Side-chain changes in a minibinder against an acylphosphatase

The starting design was a 90-residue helical minibinder, modelled with its first two helices and the loop between them against an acylphosphatase from Candidatus Peregrinibacteria.

Target sequence: MPARSIHITGKVQNVCFRAAAQEKAKECGLCGWVRNTKQGGVEIYAEGDENALDALEQWCHSGPSAAKVERVTTKEAEQEGLSDFTIAY

Starting design: SILSEMLENFEEVMKENKNLPIDPRDAMIDLLDNIIDVLEEEGGSEKEKKALKEAKELREQLMKMPSRGGPSKAIKYFMEKIKKIVKIVD

The predicted pose of the binder on its target:
Amino acid sequence: MPARSIHITGKVQNVCFRAAAQEKAKECGLCGWVRNTKQGGVEIYAEGDENALDALEQWCHSGPSAAKVERVTTKEAEQEGLSDFTIAY
Amino acid sequence: SILSEMLENFEEVMKENKNLPIDPRDAMIDLLDNIIDVLEEEGGSEKEKKALKEAKELREQLMKMPSRGGPSKAIKYFMEKIKKIVKIVD
């Protein structure tokens, strides 16, 4: 039922952010997708349990070790009804 | 170079994965996608065309590898191939 759109800025592209986010989301039991944006950031759409969404969002403030996250911005989103968590292009 | 930096970042992240064991196959596919994007944007030289072709072929091979079940020998093989691709344009 709950769904969120999470936007991450900083040194977050080309640091395995998408692969790490995919693994974290699967660990949390979330469905959705992650992609790089033209502005040099990362965008995540995730749907699932509220506590799992909180855990994913909290992780996004750090990301993988090579990332330097500057800002995490979250909005409520409409559920898309996805069955997996994938890297989108 | 941007490709060498990508490789350094990849190696750092894979060493620091105690709390989140990233699937090496998925991480290598993501790395190859980033390399392909850069080579397609810059393209043109014979070295860049060769590297692009090899990166695409290696990505296809990697997609056939089973997730999380692959032997460490296979992971090492793919990493050595990725390093060679980066060296083509270095």
């Amino acid at each position: 039922m709950p769904a969120r759109s999470i936007h991450i800025t900083g040194k977050v592209q080309n640091v395995c952010f998408r692969a790490a986010a995919q693994e974290k989301a699967k660990e949390c039991g979330l469905c959705g997708w992650v992609r790089n944006t033209k502005q040099g950031g990362v965008e995540i759409y995730a749907e699932g349990d509220e506590n799992a969404l909180d855990a994913l969002e909290q992780w996004c403030h750090s990301g993988p070790s090579a990332a330097k996250v500057e800002r995490v911005t979250t909005k409520e989103a409409e559920q898309e009804g996805l069955s997996d968590f994938t890297i989108a292009y | 170079s941007i490709l060498s930096e990508m490789l350094e970042n990849f190696e750092e992240v894979m060493k620091e994965n105690k709390n989140l064991p990233i699937d090496p196959r998925d991480a290598m596919i993501d790395l190859l996608d980033n390399i392909i994007d850069v080579l397609e944007e810059e393209g043109g030289s014979e070295k860049e065309k060769k590297a692009l072709k090899e990166a695409k072929e290696l990505r296809e091979q990697l997609m056939k590898m089973p997730s999380r079940g692959g032997p460490s020998k296979a992971i090492k093989y793919f990493m050595e191939k990725i390093k060679k691709i980066v060296k083509i344009v270095d």

Binder helix 1 ran along the target loops bearing K11, N14 to C16 and P64 to A66. The binder's L20 and I22 rested on the target helix around A20, while helix 2 faced target R18 and Y89. All structures and binding changes were computed, not measured, and reflect a prediction of each variant's interface. Each trial was compared with the parent sequence, meaning the best design up to that point.

In trial 1, E5D and D23S were predicted to impair binding severely. Binder E5 had formed a salt bridge with target K11, while binder D23 only grazed target E23. The variant could not be placed reliably on the target, so the cause remained unclear.

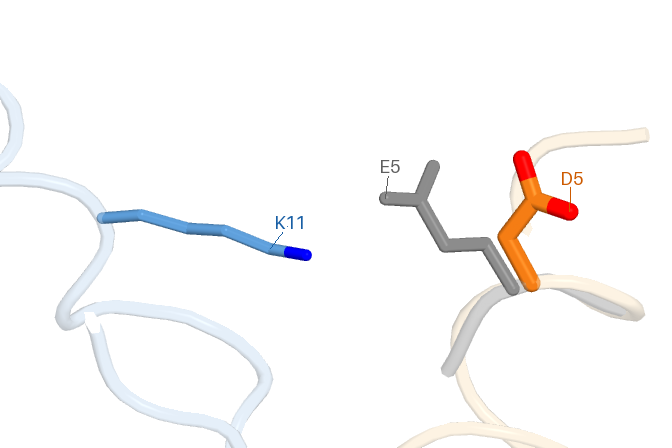
E5D near target K11, overlaid on the parent's pose, with the old side chain gray, the new one orange and target residues blue. Throughout, dashed lines are the polar contacts of just the one model drawn; the description keeps to bonds found in a majority of the models.

Trial 2, N9K with V13I, was a heavy loser in predicted binding. Binder N9 had hydrogen-bonded to the backbone of target N14, and binder V13 had nestled among target C16, P64 and A66. No dependable pose emerged to show which edit did the damage.

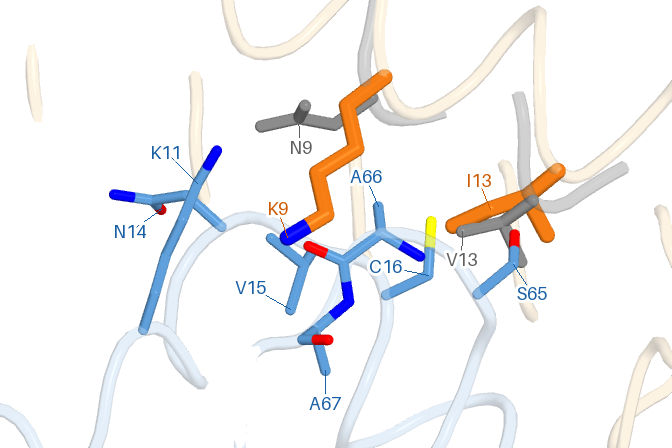
N9K and V13I overlaid on the parent's pose, near target N14, C16 and A66.

Once E5R and M6A were introduced in trial 3, the modelled interaction persisted almost unaltered. Binder R5 gave up the salt bridge to target K11, and binder A6 scarcely reached target N14, where methionine had packed. Neither original contact therefore seemed essential.

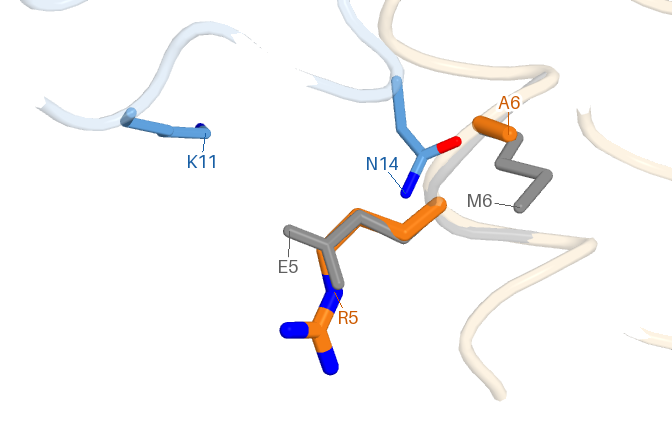
E5R and M6A with target K11 and N14.

With N9Y and D33I in place in trial 4, predicted engagement was far worse than the parent's, with no reliable pose. The edits replaced side chains that had hydrogen-bonded to target N14 and Y89, respectively. A second such result on replacing binder N9 suggested that its small amide mattered, although neither trial isolated it.

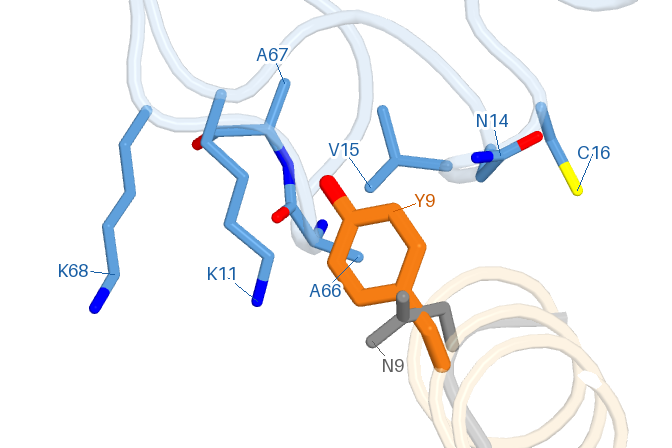
N9Y overlaid on the parent's pose, near target N14, V15 and A66.

In trial 5, the D26N and I29L variant gained greatly in predicted strength. Binder D26 had hardly met the target, whereas N26 hydrogen-bonded to target Q22, perhaps helped by an amide's ability to donate as well as accept. Binder position 29 made no lasting contact before or after, but an indirect contribution remained possible. Both edits entered the parent sequence.

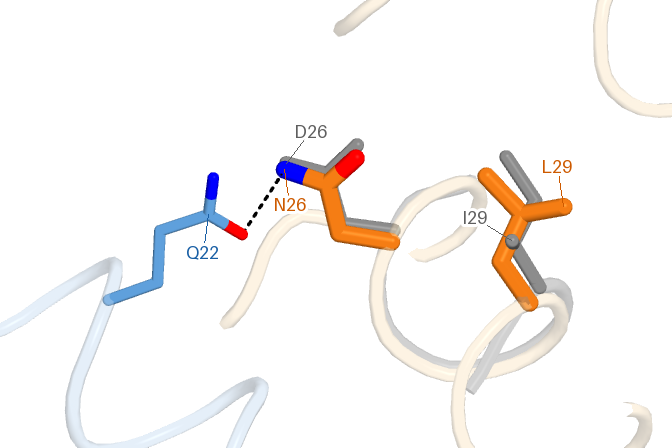
D26N and I29L with target Q22.

In trial 6, D30E and N34D improved predicted binding, and both were kept. Binder E30 retained the salt bridge to target R18, packed against target C16 and hydrogen-bonded to the backbone of target F17, R18 and A19. Its extra methylene plausibly brought the carboxylate within reach of the free amide groups at the start of that helix. Binder D34 exchanged hydrogen bonds to target R18 and N36 for a salt bridge to that arginine.

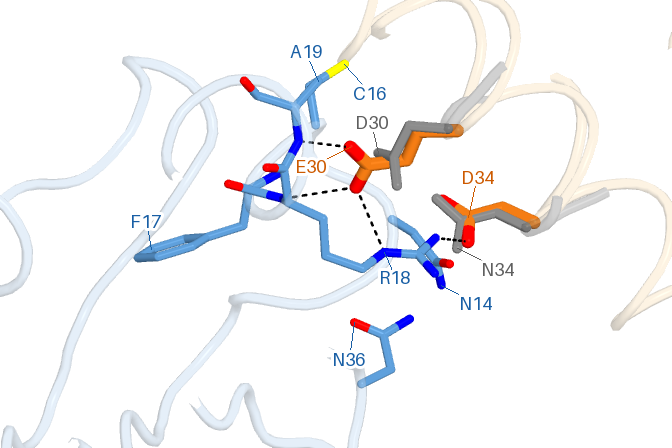
D30E and N34D with target N14, C16 to A19 and N36.

Trial 7, V13M with N19H, lost by a wide margin in computed binding. Binder M13 still touched target C16 but no longer P64 or A66, and binder N9 lost its hydrogen bond to the target backbone. Binder position 19 was peripheral in both designs. Helix 1 may have been seated less well.

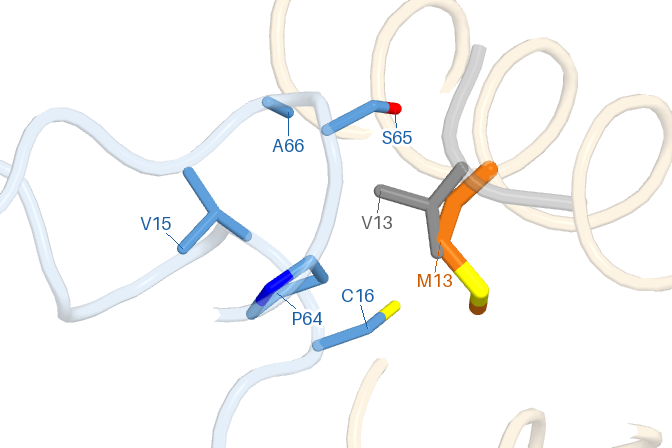
V13M with target C16, P64 and A66.

Once N26Q and E30G were introduced in trial 8, the predicted interaction weakened. Binder Q26 lay against target Q22 and I87 without the former hydrogen bond. Binder G30 bonded to target R18 through its own backbone, probably a poor substitute for the glutamate's network.

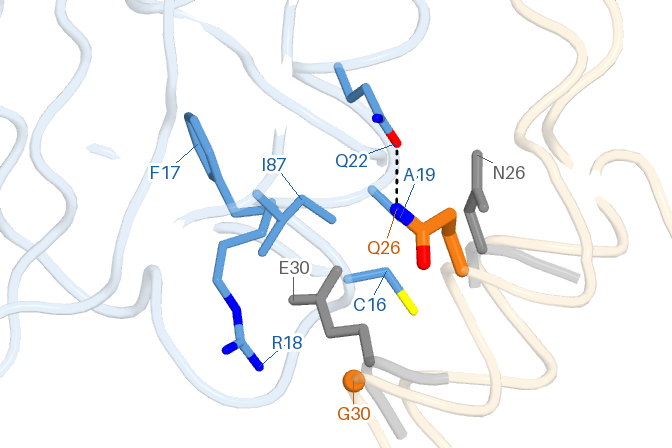
N26Q and E30G with target C16 to A19, Q22 and I87.

With V38T and R59F in place in trial 9, the target was predicted to be better engaged, and both edits were carried forward. In binder helix 3, F59 packed against target Y89, which arginine had only brushed. Binder L29 now met that tyrosine too, suggesting a small hydrophobic cluster, and binder D33 gained a salt bridge to target R18. Binder position 38 had no stable contact in either form, and its share was unresolved.

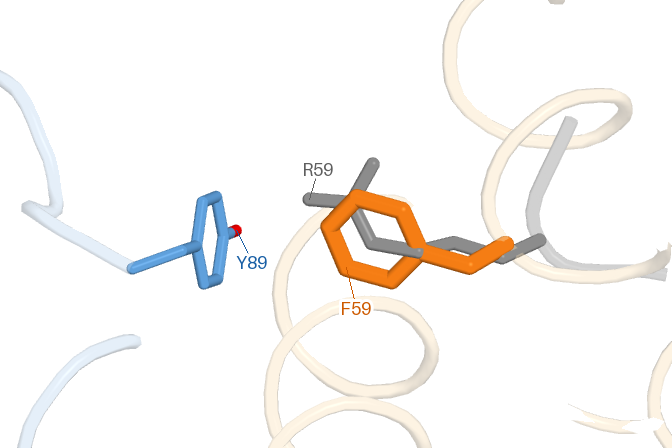
R59F with target Y89.

In trial 10, the E12V and V13F variant roughly kept the parent's predicted strength and was not adopted. Both binder positions left target A66, and the new ring lay on target C16, A19 and A20. Binder E16 gained a hydrogen bond to target S65, while binder L20 left target K24 and W59. Gains and losses may have cancelled.

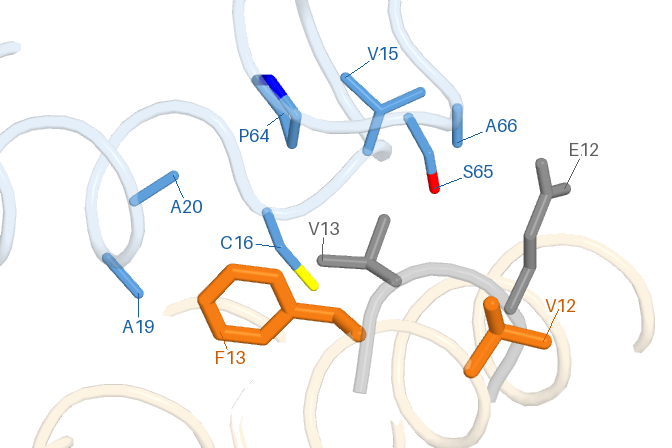
E12V and V13F with target C16, A19, A20 and P64 to A66.

In trial 11, E30Q and D34E were predicted to impair binding sharply. Binder E34 still formed a salt bridge with target R18, but binder Q30 lost its own, along with the backbone bonds to target F17 and A19. A neutral amide seemed less suited than a carboxylate to that helix end, though the longer E34 may also have contributed.

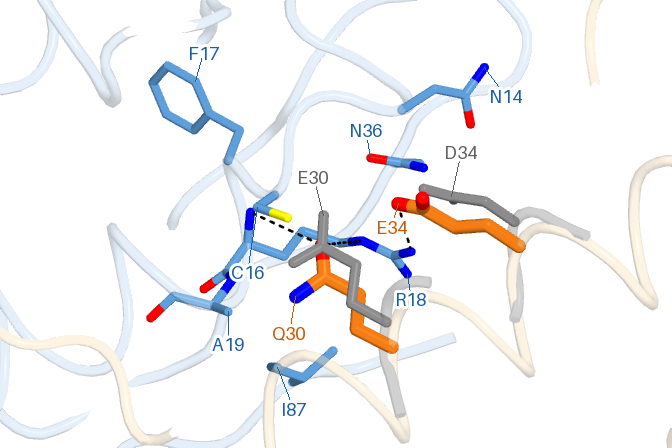
E30Q and D34E with target N14 and C16 to A19.

Trial 12, L20I with N26Q, fell far behind the parent in predicted binding. Binder I20 touched target A20 and E27 but no longer W59, and binder Q26 again lacked the hydrogen bond to target Q22. Binder L29 and F59 also parted from target Y89, suggesting that these conservative edits shifted the wider interface.

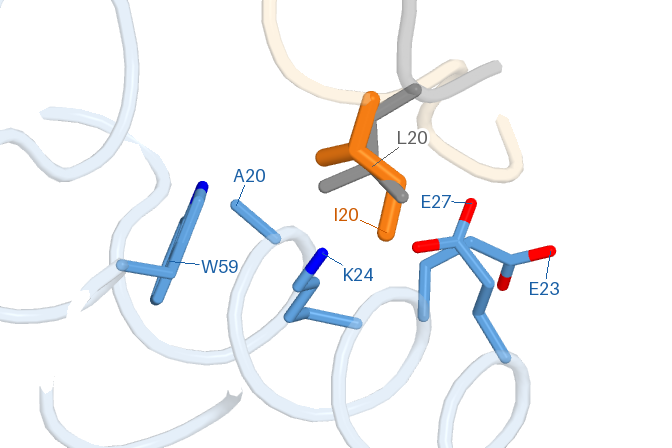
L20I with target A20, E23, K24, E27 and W59.

Once L20H and I22N were introduced in trial 13, the modelled interaction weakened greatly. Binder H20 lost target K24 and W59, while binder N22 left target A19 and A20 and bonded through its backbone to target E23. Polar side chains were probably poor cover for this largely nonpolar patch.

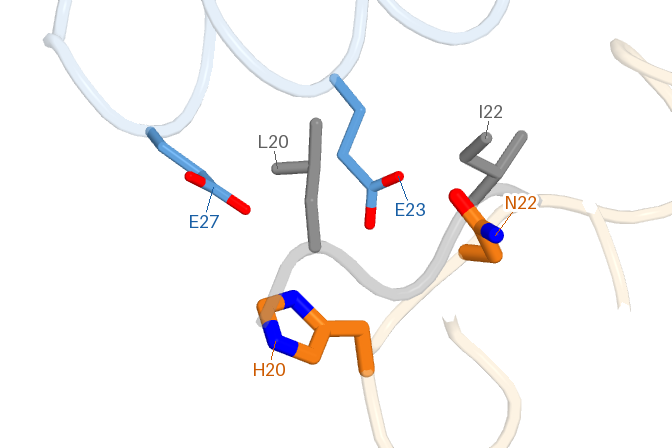
L20H and I22N near target E23 and E27, with the parent overlaid on the variant's pose.

With M6A and I22F in place in trial 14, computed engagement was much worse. Binder A6 still met target N14, and binder F22 kept target A19 and A20 while adding E23, but binder L20 lost target W59. Since M6A had been tolerated in trial 3, crowding by the new ring was the likelier cause.

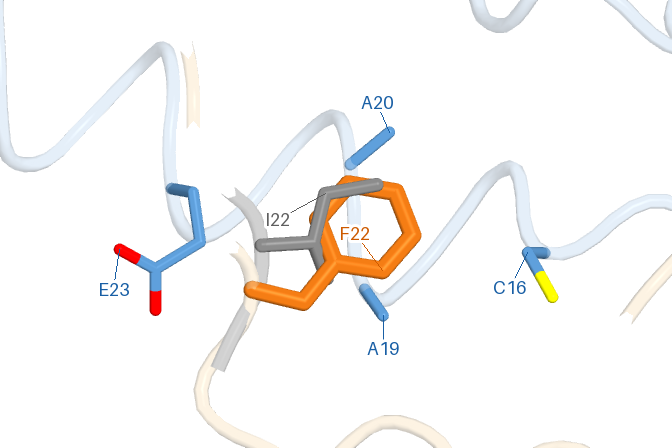
I22F with target C16, A19, A20 and E23.

In trial 15, the N19G and L20G variant lost a great deal of predicted strength. Neither glycine held contact with the target, so the leucine's packing against target E23, K24 and W59 disappeared. Farther away, binder L29 and F59 released target Y89. Added loop flexibility may have compounded the loss.

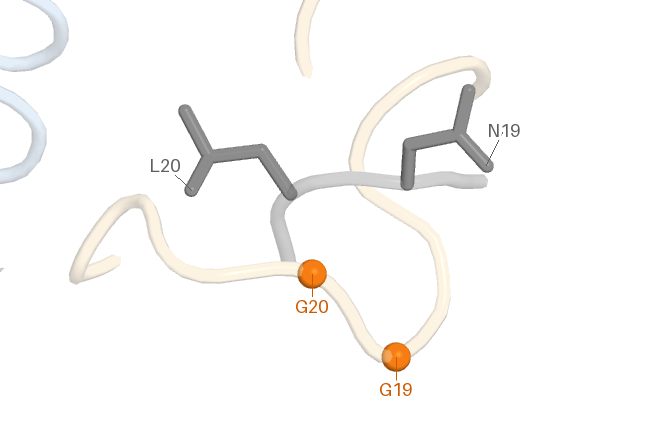
N19G and L20G, with the parent overlaid on the variant's pose.

In trial 16, L20G and I35M severely impaired predicted binding. Binder position 35 had no persistent contact before or after, while the packing by binder L20, L29 and F59 again vanished. The repeated pattern pointed to the missing leucine.

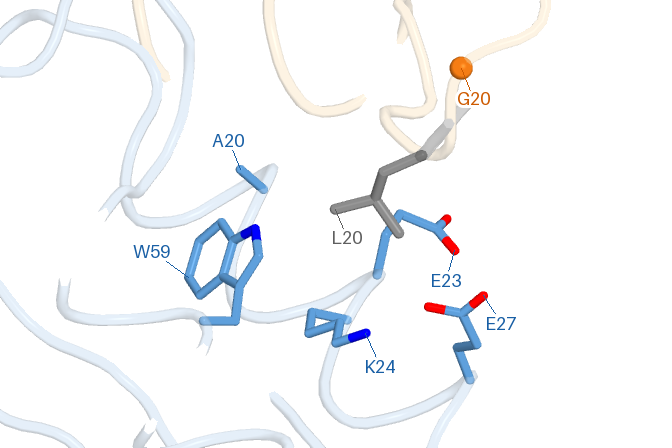
L20G with target A20, E23, K24, E27 and W59.

Trial 17, A27S with F59I, was a heavy loser in modelled binding. Binder S27, like the alanine, only skimmed target A19, and binder I59 no longer held target Y89. Binder L20 and I22 also lost part of their packing. Either removing the ring or placing a hydroxyl near the interface could have been responsible.

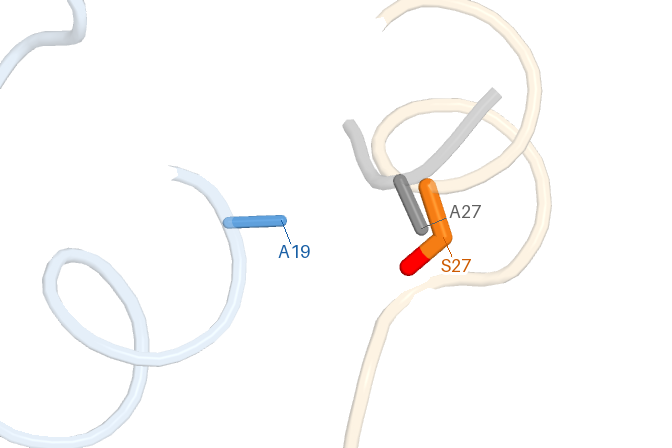
A27S with target A19.

The best design overall was that of trial 9, carrying D26N, I29L, D30E, N34D, V38T and R59F. It was predicted to bind far better than the starting design, with a confidently modelled interface.

Final design: SILSEMLENFEEVMKENKNLPIDPRNAMLELLDDIIDTLEEEGGSEKEKKALKEAKELFEQLMKMPSRGGPSKAIKYFMEKIKKIVKIVD

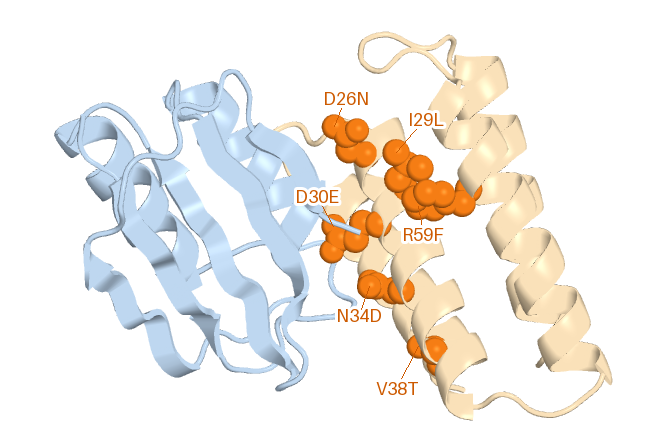
The final complex, with the target pale blue, the binder pale orange and side chains that differ from the start as orange spheres.

Taken together, the predictions favored acidic binder residues at positions 30, 33 and 34 around target R18, especially a glutamate at 30 that also reached the backbone of target F17 to A19. They favored binder N26 opposite target Q22, and binder L29 and an aromatic F59 against target Y89. In the binder's loop, they preferred medium-sized aliphatic side chains, with L20 reaching target W59 and I22 covering target A19 and A20. On helix 1, binder N9 seemed worth preserving and V13 was not bettered, whereas E5 and M6 were more forgiving.

Because edits came in pairs, these preferences remained inferences. The predictions went against variants that removed the charge at binder position 30, lengthened N26, replaced N9 or F59, or made the L20 and I22 pair polar, bulkier, differently branched or more flexible.